# Side-chain swaps in a minibinder against a CULT domain-containing protein

The target was a CULT domain-containing protein from Desulfobulbus.

Target sequence: MLPDQRICRVHLPRPGNHRPPAPENNDTPVADENAKALRCTLCNTVITGQEQAVAVQGGHEHAFFNPAGIAFEIRCFRTAPGAIPQGNASDTFTWFSGYHWQIVLCINCHTHLGWRFIGDSIFFGLIASRLQ

Starting minibinder: SEEIRRMLRYVRVSLQLLDAALGIPNAVDLIREIIREILELARDPEVRRMVREILREAERMPKSPEEFEEARRSAERIKRRLRRLERVLRRRLQ

Co-folded model of the target and the binder:
Amino acid sequence: MLPDQRICRVHLPRPGNHRPPAPENNDTPVADENAKALRCTLCNTVITGQEQAVAVQGGHEHAFFNPAGIAFEIRCFRTAPGAIPQGNASDTFTWFSGYHWQIVLCINCHTHLGWRFIGDSIFFGLIASRLQ
Amino acid sequence: SEEIRRMLRYVRVSLQLLDAALGIPNAVDLIREIIREILELARDPEVRRMVREILREAERMPKSPEEFEEARRSAERIKRRLRRLERVLRRRLQ
């Protein structure tokens, strides 16, 4: 049985005048030679940076299929201020053993950017094709 | 119109989530809330009617992984309606 889930009220942030929150960092970083902003492909809002890249359960990059057979190529990051979590966490069909996931949306245009994973640490799995 | 552009963004994320997270309670709840936000923005009676039909279908969507095939079929119906809504909204911007 899933953990106690309250019905979450969705509160989508207004586009534009957001300052990203400062998430906690809990993972071992991947080697990072330059800080480079990674931006939403739709609205160019800063989502995270190359220096936030981390390796999780075997690598920084992963290819997964969801139950519908849709493939996602994801990259793992320690923090992602531009990716805002929505709703309760779930472990259903999680790709990372020991982690619950939350959907994350772009803080500005609300495109689906991936998931925040919560377990022994917190990291973001972001859909690579939605970052530039 | 800024309201129409916001509705189009919400249609896009709904379509993305219907692909990404079928049959999972927290994703189904998020999709329903986003569709409710579209309804709150809609003023045009035709658009409101279309969104109410989408919401009705979304309220029937299974939240259980055990009902995945029914969730898939429901998602395809909702996506078809969302794409039609998208076309209507885009015409209103021109």
């Amino acid at each position: 049985m899933l953990p106690d889930q309250r019905i979450c009220r969705v509160h989508l942030p207004r586009p534009g005048n957001h300052r990203p929150p400062a998430p906690e960092n809990n993972d071992t970083p991947v080697a990072d030679e330059n800080a480079k902003a990674l931006r939403c492909t739709l609205c160019n809002t800063v989502i995270t940076g190359q220096e936030q890249a981390v390796a999780v359960q075997g690598g920084h990059e992963h290819a997964f299929f969801n139950p519908a057979g849709i493939a996602f190529e994801i990259r793992c990051f320690r923090t992602a201020p531009g990716a805002i979590p929505q709703g309760n966490a779930s472990d259903t069909f999680t790709w990372f053993s020991g982690y619950h996931w939350q959907i994350v949306l772009c803080i500005n245009c609300h495109t689906h950017l991936g998931w925040r994973f919560i377990g022994d640490s917190i990291f973001f799995g972001l859909i690579a094709s939605r970052l530039q | 119109s800024e309201e129409i552009r916001r509705m189009l963004r919400y249609v896009r994320v709904s379509l993305q989530l219907l692909d990404a997270a079928l049959g999972i309670p927290n994703a189904v709840d998020l999709i329903r809330e986003i569709i409710r936000e579209i309804l709150e923005l809609a003023r045009d009676p035709e658009v409101r009617r279309m969104v109410r039909e989408i919401l009705r279908e979304a309220e029937r969507m299974p939240k259980s992984p055990e009902e995945f095939e029914e969730a898939r079929r429901s998602a395809e119906r909702i996506k078809r309606r969302l794409r039609r809504l998208e076309r209507v909204l885009r015409r209103r911007l021109q």

All structures and outcomes described here were computed from models of the interface, and none was measured.

## 1. R72E

Compared with the starting design, which served as the baseline, R72E was predicted to bind worse. The binder's R72, on helix 4, had only grazed target P67 and A68, and glutamate kept no consistent contact there. The swap also reversed the charge, which may have mattered, but so light a contact did not explain much of the loss.

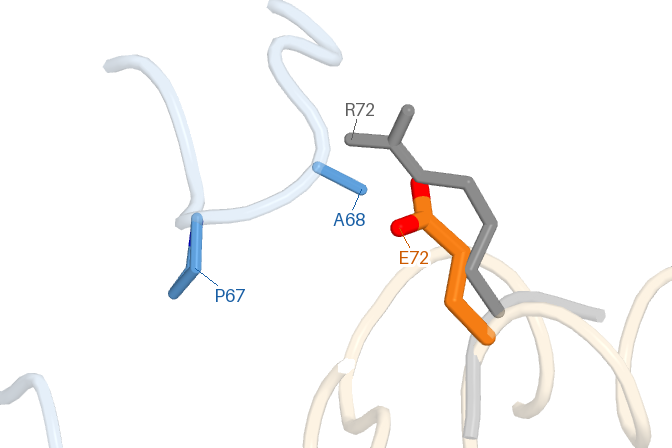
R72E beside target P67 and A68, with the old side chain in gray, the new one in orange and target residues in blue. Throughout, dashed lines are the polar contacts of just the one model drawn; the text counts only contacts that most of the models share.

## 2. R9K

With R9K, the modelled association deteriorated sharply. Arginine at this helix 1 position had rested against target C109, which lysine hardly reached. Both carry a positive charge, so in this setting the difference may have lain in arginine's greater reach and its broad, flat guanidinium group. The baseline kept R9.

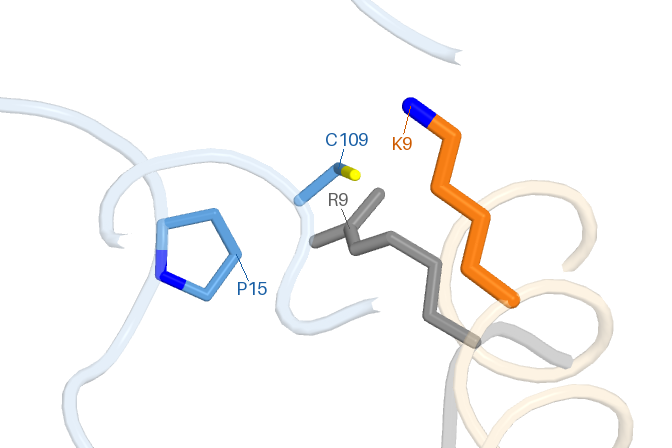
R9K with target P15 and C109.

## 3. Y10M, A27V, L30F and E37Q

Taking on Y10M, A27V, L30F and E37Q together cost the binder a great deal of predicted binding. On helix 1, methionine lost the tyrosine's packing against target H110. On helix 2, V27 reached target W101 while the neighbouring N26 lost its contact with that ring. F30 met target Q86 and I103, as leucine had, and position 37 stayed clear of the target. The missing tyrosine was a plausible cause, but the design could not separate the four swaps, and it was dropped.

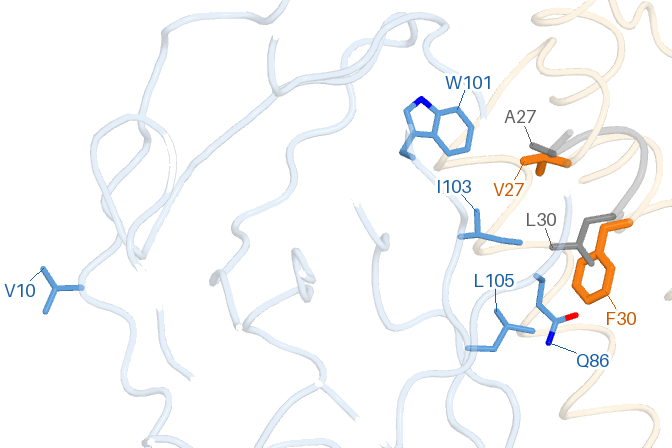
L30F and A27V among target Q86, W101, I103 and L105.

## 4. Y10P

Y10P came out worse than the baseline in the prediction. The contact between binder position 10 and target H110 disappeared again, and this time the binder shifted on the target. Proline removes the aromatic ring and also lacks the backbone NH that a helix uses for hydrogen bonding, so either lost packing or a disturbed helix 1 could have been responsible.

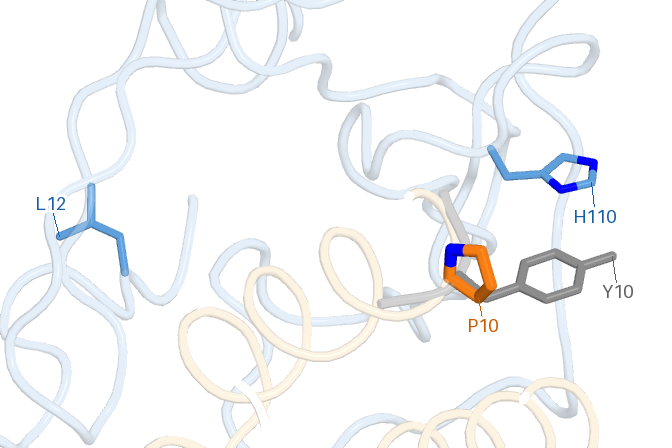
Y10P near target L12 and H110.

## 5. L17A

With L17A, the computed association fell off steeply. L17 had projected from helix 1 onto target I103 and H112, and with alanine there the binder could no longer be placed reliably. Trimming leucine to a methyl group probably left a gap where this part of the target needed nonpolar bulk.

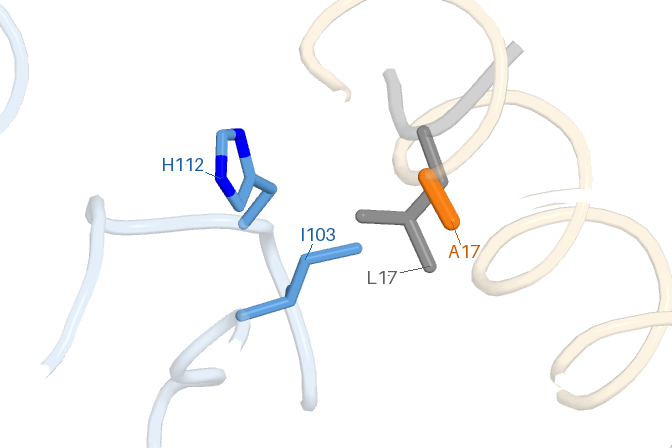
L17A with target I103 and H112.

## 6. L30R

Giving the binder L30R brought a large predicted loss of binding. The helix 2 leucine had lain against target Q86 and I103. Arginine gave up I103 and only brushed target Q86 and L105, and the binder moved. A long, charged side chain seemed a poor substitute for leucine over the hydrocarbon surface of I103.

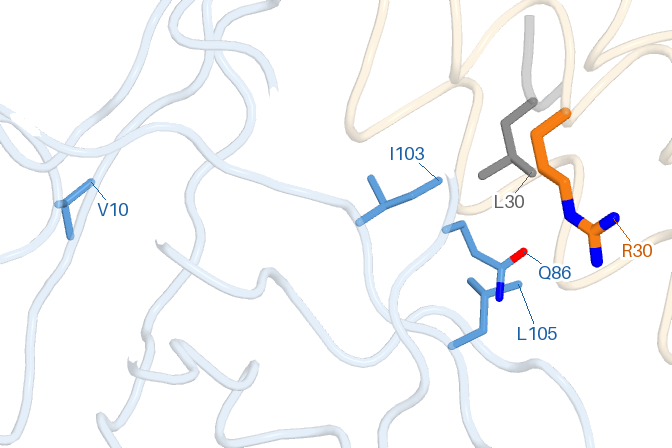
L30R with target V10, Q86, I103 and L105.

## 7. R9G, R12D, L22I and R72H

The combination of R9G, R12D, L22I and R72H was computed to be far worse than the baseline. It gave no trustworthy arrangement of the complex, so only the old contacts could be read. Binder R9 had leaned on target C109, while R12 had packed against target L42 and hydrogen-bonded to the C109 backbone. Binder L22 and R72 had made only glancing contacts. Glycine tends to loosen a helix, and aspartate has neither arginine's reach nor its hydrogen-bond donors, so the helix 1 swaps were the likelier causes, though neither was isolated.

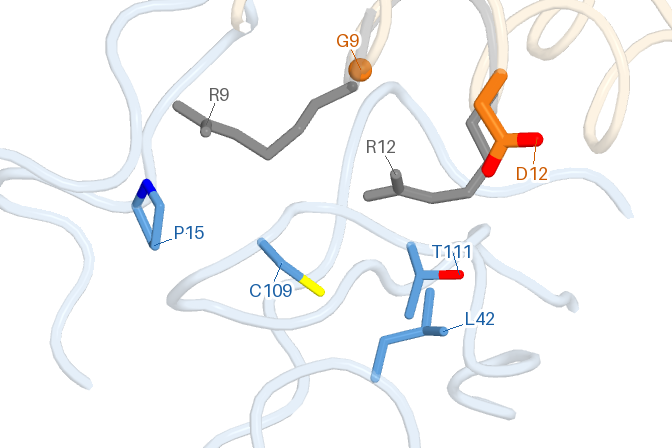
R12D and R9G with target P15, L42, C109 and T111.

## 8. I34V

With I34V, the predicted association seemed to hold. Isoleucine on helix 2 had made no lasting contact, whereas valine met target L12 as the binder settled into a different position. Meanwhile binder N26 came away from target W101. The gain and the loss may have cancelled, and the baseline stayed as it was.

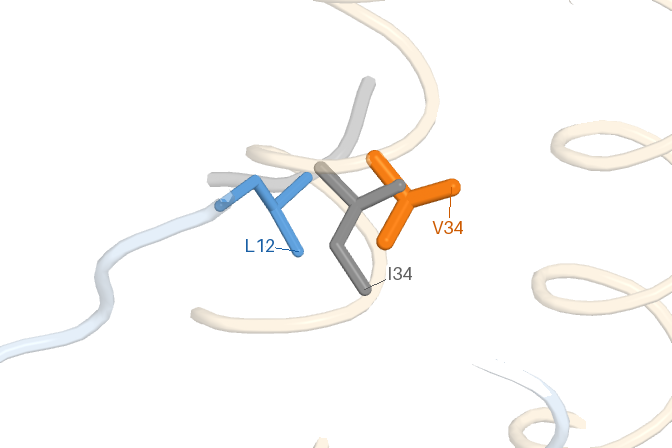
I34V next to target L12.

## 9. N26F

Introducing N26F led to a loss of modelled binding. The helix 2 asparagine had hydrogen-bonded to the backbone of target N88 and rested on target W101. Phenylalanine lay against target Q86 and G87 instead, with the binder displaced. Its ring cannot make that hydrogen bond, and the new packing apparently did not compensate along this exposed stretch of target backbone.

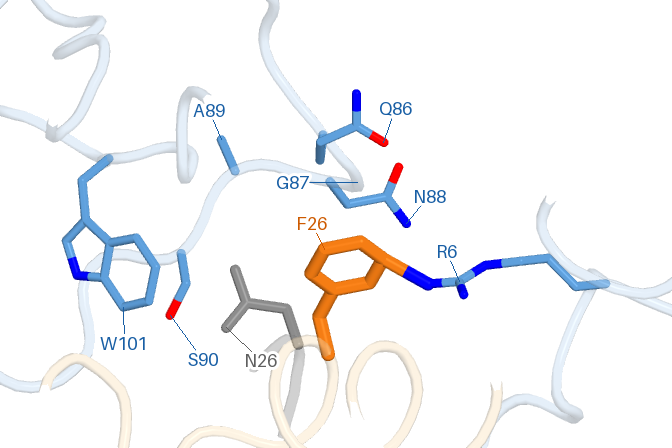
N26F with target Q86, G87, N88 and W101.

## 10. R12L, A20F, E33I and F68Q

With R12L, A20F, E33I and F68Q, the predicted association deteriorated badly. No convincing placement of the binder emerged. Its A20 had sat against target F72, close enough for its backbone to hydrogen-bond with target N66, and phenylalanine may not have fitted there. The design also removed the arginine that reached target L42 and C109, and the helix 4 ring that covered target P67 and A68. Binder E33 had merely skimmed target C8. The loss could not be assigned to any one swap.

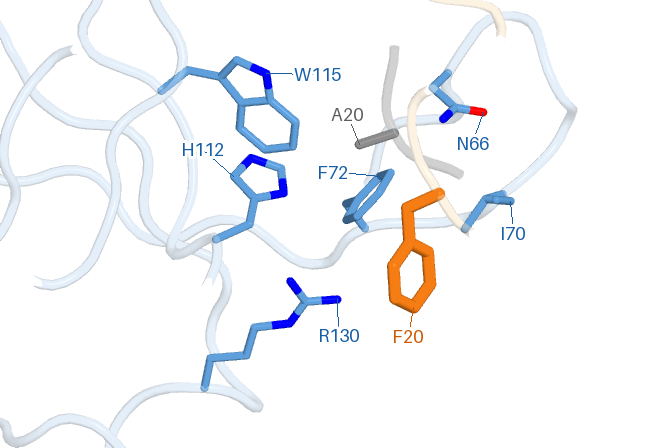
A20F with target N66, I70, F72 and W115.

## 11. V13E

Set against the baseline, V13E was predicted to bind far worse. Valine on helix 1 had nestled against target L105 and H110, and the glutamate version had no dependable bound structure. The likely reason was the cost of stripping water from a carboxylate and pressing it against a leucine, in a spot suited to a compact nonpolar group.

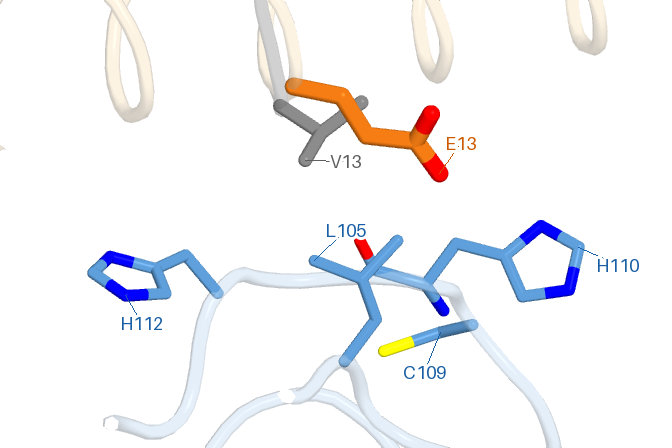
V13E with target L105, C109, H110 and H112.

## 12. L17V

Putting L17V into the binder produced a large drop in computed binding. Valine still touched target I103 but no longer reached target H112, and a new contact between binder A21 and target W101 did not make up the difference. Together with the alanine result, this suggested that position 17 needed leucine's length as well as its nonpolar character to span both target residues.

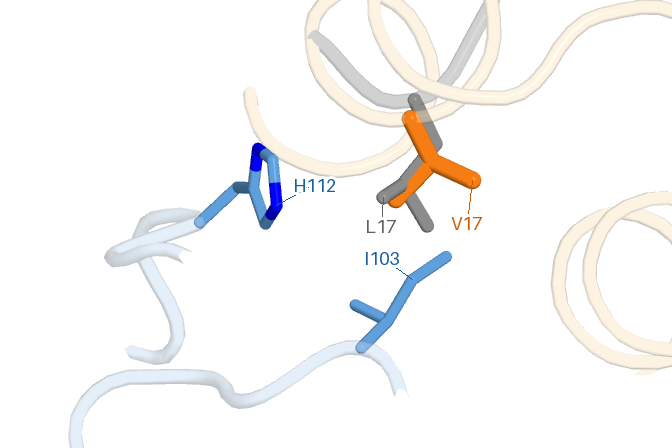
L17V with target I103 and H112.

## 13. A27V

With A27V, the modelled association improved. Alanine on helix 2 had scarcely reached target I103, whereas valine packed against both I103 and target W101. Next door, binder N26 gained packing against target N88. The two added methyl groups probably filled spare room over this hydrophobic patch. The same swap had been part of design 3, where its companions had presumably masked any benefit. This design became the baseline.

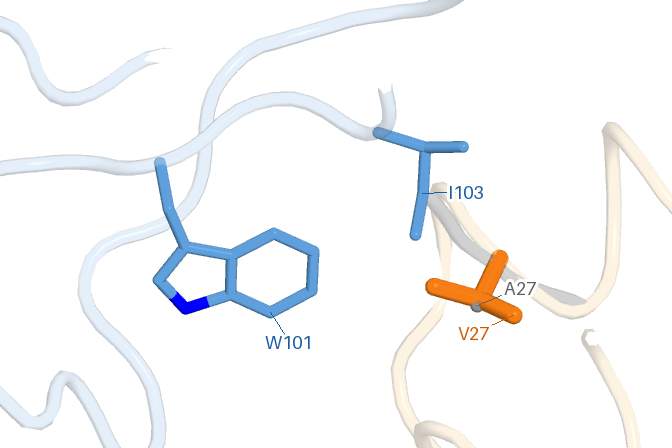
A27V with target W101 and I103.

## 14. V13S, Q16Y, I24Y and N26I

Adding V13S, Q16Y, I24Y and N26I resulted in a heavy predicted loss of binding. Binder S13 touched target T111 in place of L105 and H110. Y16 lay against target L42 and R130 but forfeited the glutamine's hydrogen bonds to target T111 and the H112 backbone. Y24 kept target T92 while losing F93 and W101, and I26 traded the bond to the target's N88 backbone for contact with G87.

The binder also shifted, separating its L17, V27 and P65 from target I103, W101 and F93, respectively. The damage thus extended well beyond the swapped positions, with no single cause identifiable, and the A27V baseline stood.

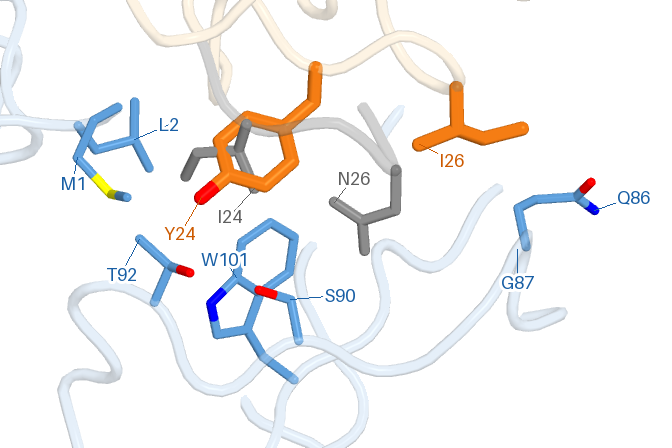
I24Y and N26I with target G87, S90, T92 and W101.

## 15. R6D

R6D was predicted to bind better than the baseline. Arginine near the start of helix 1 had found no stable partner on the target, while the shorter aspartate packed against target P15. Elsewhere, binder I34 picked up target L12, and binder R72 formed a hydrogen bond to the backbone of target A68. A negative charge may also have been more welcome than a positive one near target R14. D6 was carried forward with V27.

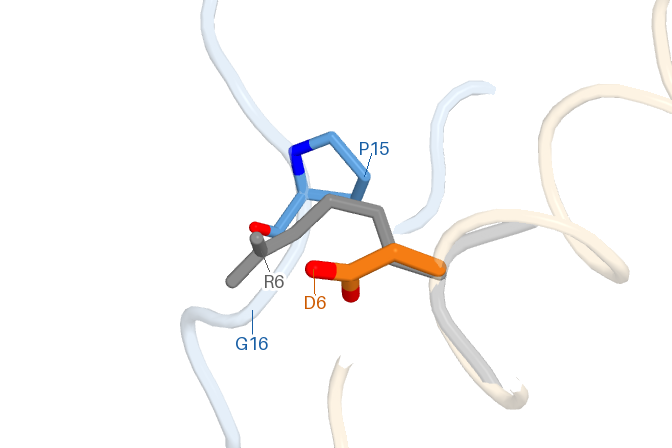
R6D near target P15 and G16, with the old binder laid onto the new pose.

## 16. A21M, L22V, I24D and R72E

With A21M, L22V, I24D and R72E, the computed association strengthened. In the loop after helix 1, A21 had made no persistent contact, but methionine reached target P67, F93 and W101, a group of rings well suited to a flexible nonpolar chain. Binder D24 gave up the isoleucine's contact with F93, kept target T92 and W101, and hydrogen-bonded to target S90 and T92, whose hydroxyls are natural partners for a carboxylate.

Binder V22 lost a faint contact with target A68, E72 packed against A68 where arginine had bonded to its backbone, and binder N26 left W101. Since R72E alone had hurt the starting design, M21 and D24 were the more plausible sources of the gain, though neither was tested alone. All four swaps entered the baseline.

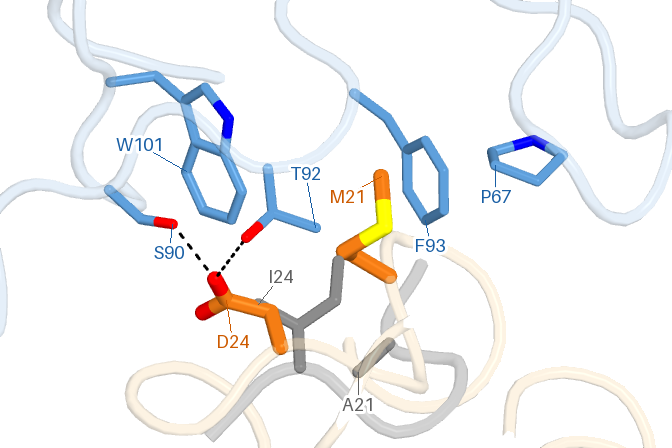
I24D and A21M with target P67, S90, T92, F93 and W101.

## 17. R9K, Q16E, N26Q and I34V

Taking on R9K, Q16E, N26Q and I34V left predicted binding about the same. Binder R9 by now lay against target P15 and bonded to its backbone, and lysine kept only the packing. E16 preserved the hydrogen bonds to target T111 and the H112 backbone, though not the contact with target R130. Q26 still bonded to the target backbone at N88 but no longer at A89, and V34 stayed on target L12.

These conservative swaps retained most of the contacts. R9K had been very costly alone, so its tolerance here may have reflected its new surroundings or the accompanying swaps. The baseline was unchanged.

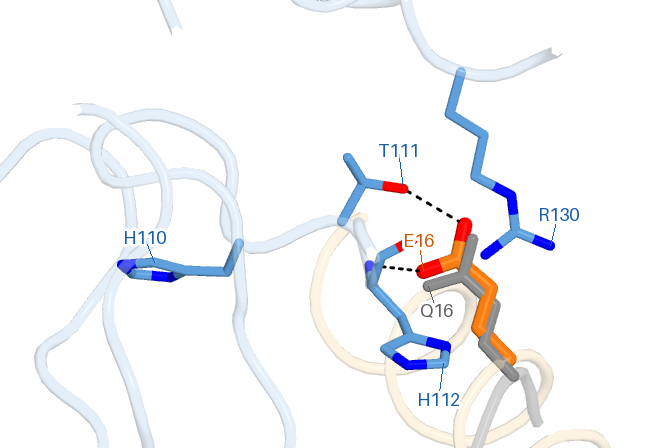
Q16E with target H110, T111, H112 and R130.

## What the target favored

The best design overall was design 16, which carried R6D, A21M, L22V, I24D, A27V and R72E. It was predicted to bind far better than the start, with a confidently modelled interface.

Final minibinder: SEEIRDMLRYVRVSLQLLDAMVGDPNVVDLIREIIREILELARDPEVRRMVREILREAERMPKSPEEFEEAERSAERIKRRLRRLERVLRRRLQ

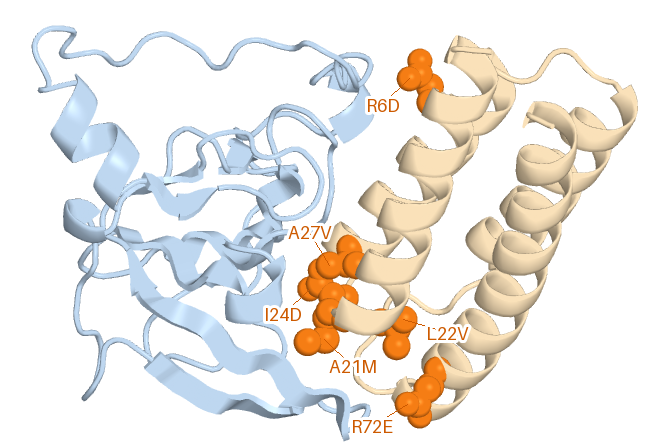
The whole final complex, with the target in pale blue, the binder in pale orange and side chains that differ from the start as orange spheres.

The predictions favored a closely fitted nonpolar core over target W101, I103, L105, H110 and H112. On the binder, that meant a compact valine at 13, a full-length leucine at 17, valine rather than alanine at 27, and leucine at 30. Methionine at 21 extended this packing to target P67 and F93, alongside binder P65 and F68. Binder position 20 was probably best kept small, and both designs that replaced Y10, which ended up against target L12, fared worse.

Around that core, the models favored polar side chains with definite partners. Binder D6 formed a salt bridge with target R14 in the final complex, and binder R9 and R12 bonded to the target backbone at P15 and C109. Glutamine or glutamate at 16 engaged target T111 and H112, aspartate at 24 met target S90 and T92, and an amide at 26 held the backbone of target N88. The preferences at 12, 16, 20, 21 and 24 rested on grouped swaps and were less certain.

The predictions argued against a charge at binder position 13 or 30, a shorter side chain at 17, proline within helix 1, and nonpolar replacements for the amide at 26. They favored designs that kept the existing core intact and brought underused positions at its edge into contact with the target.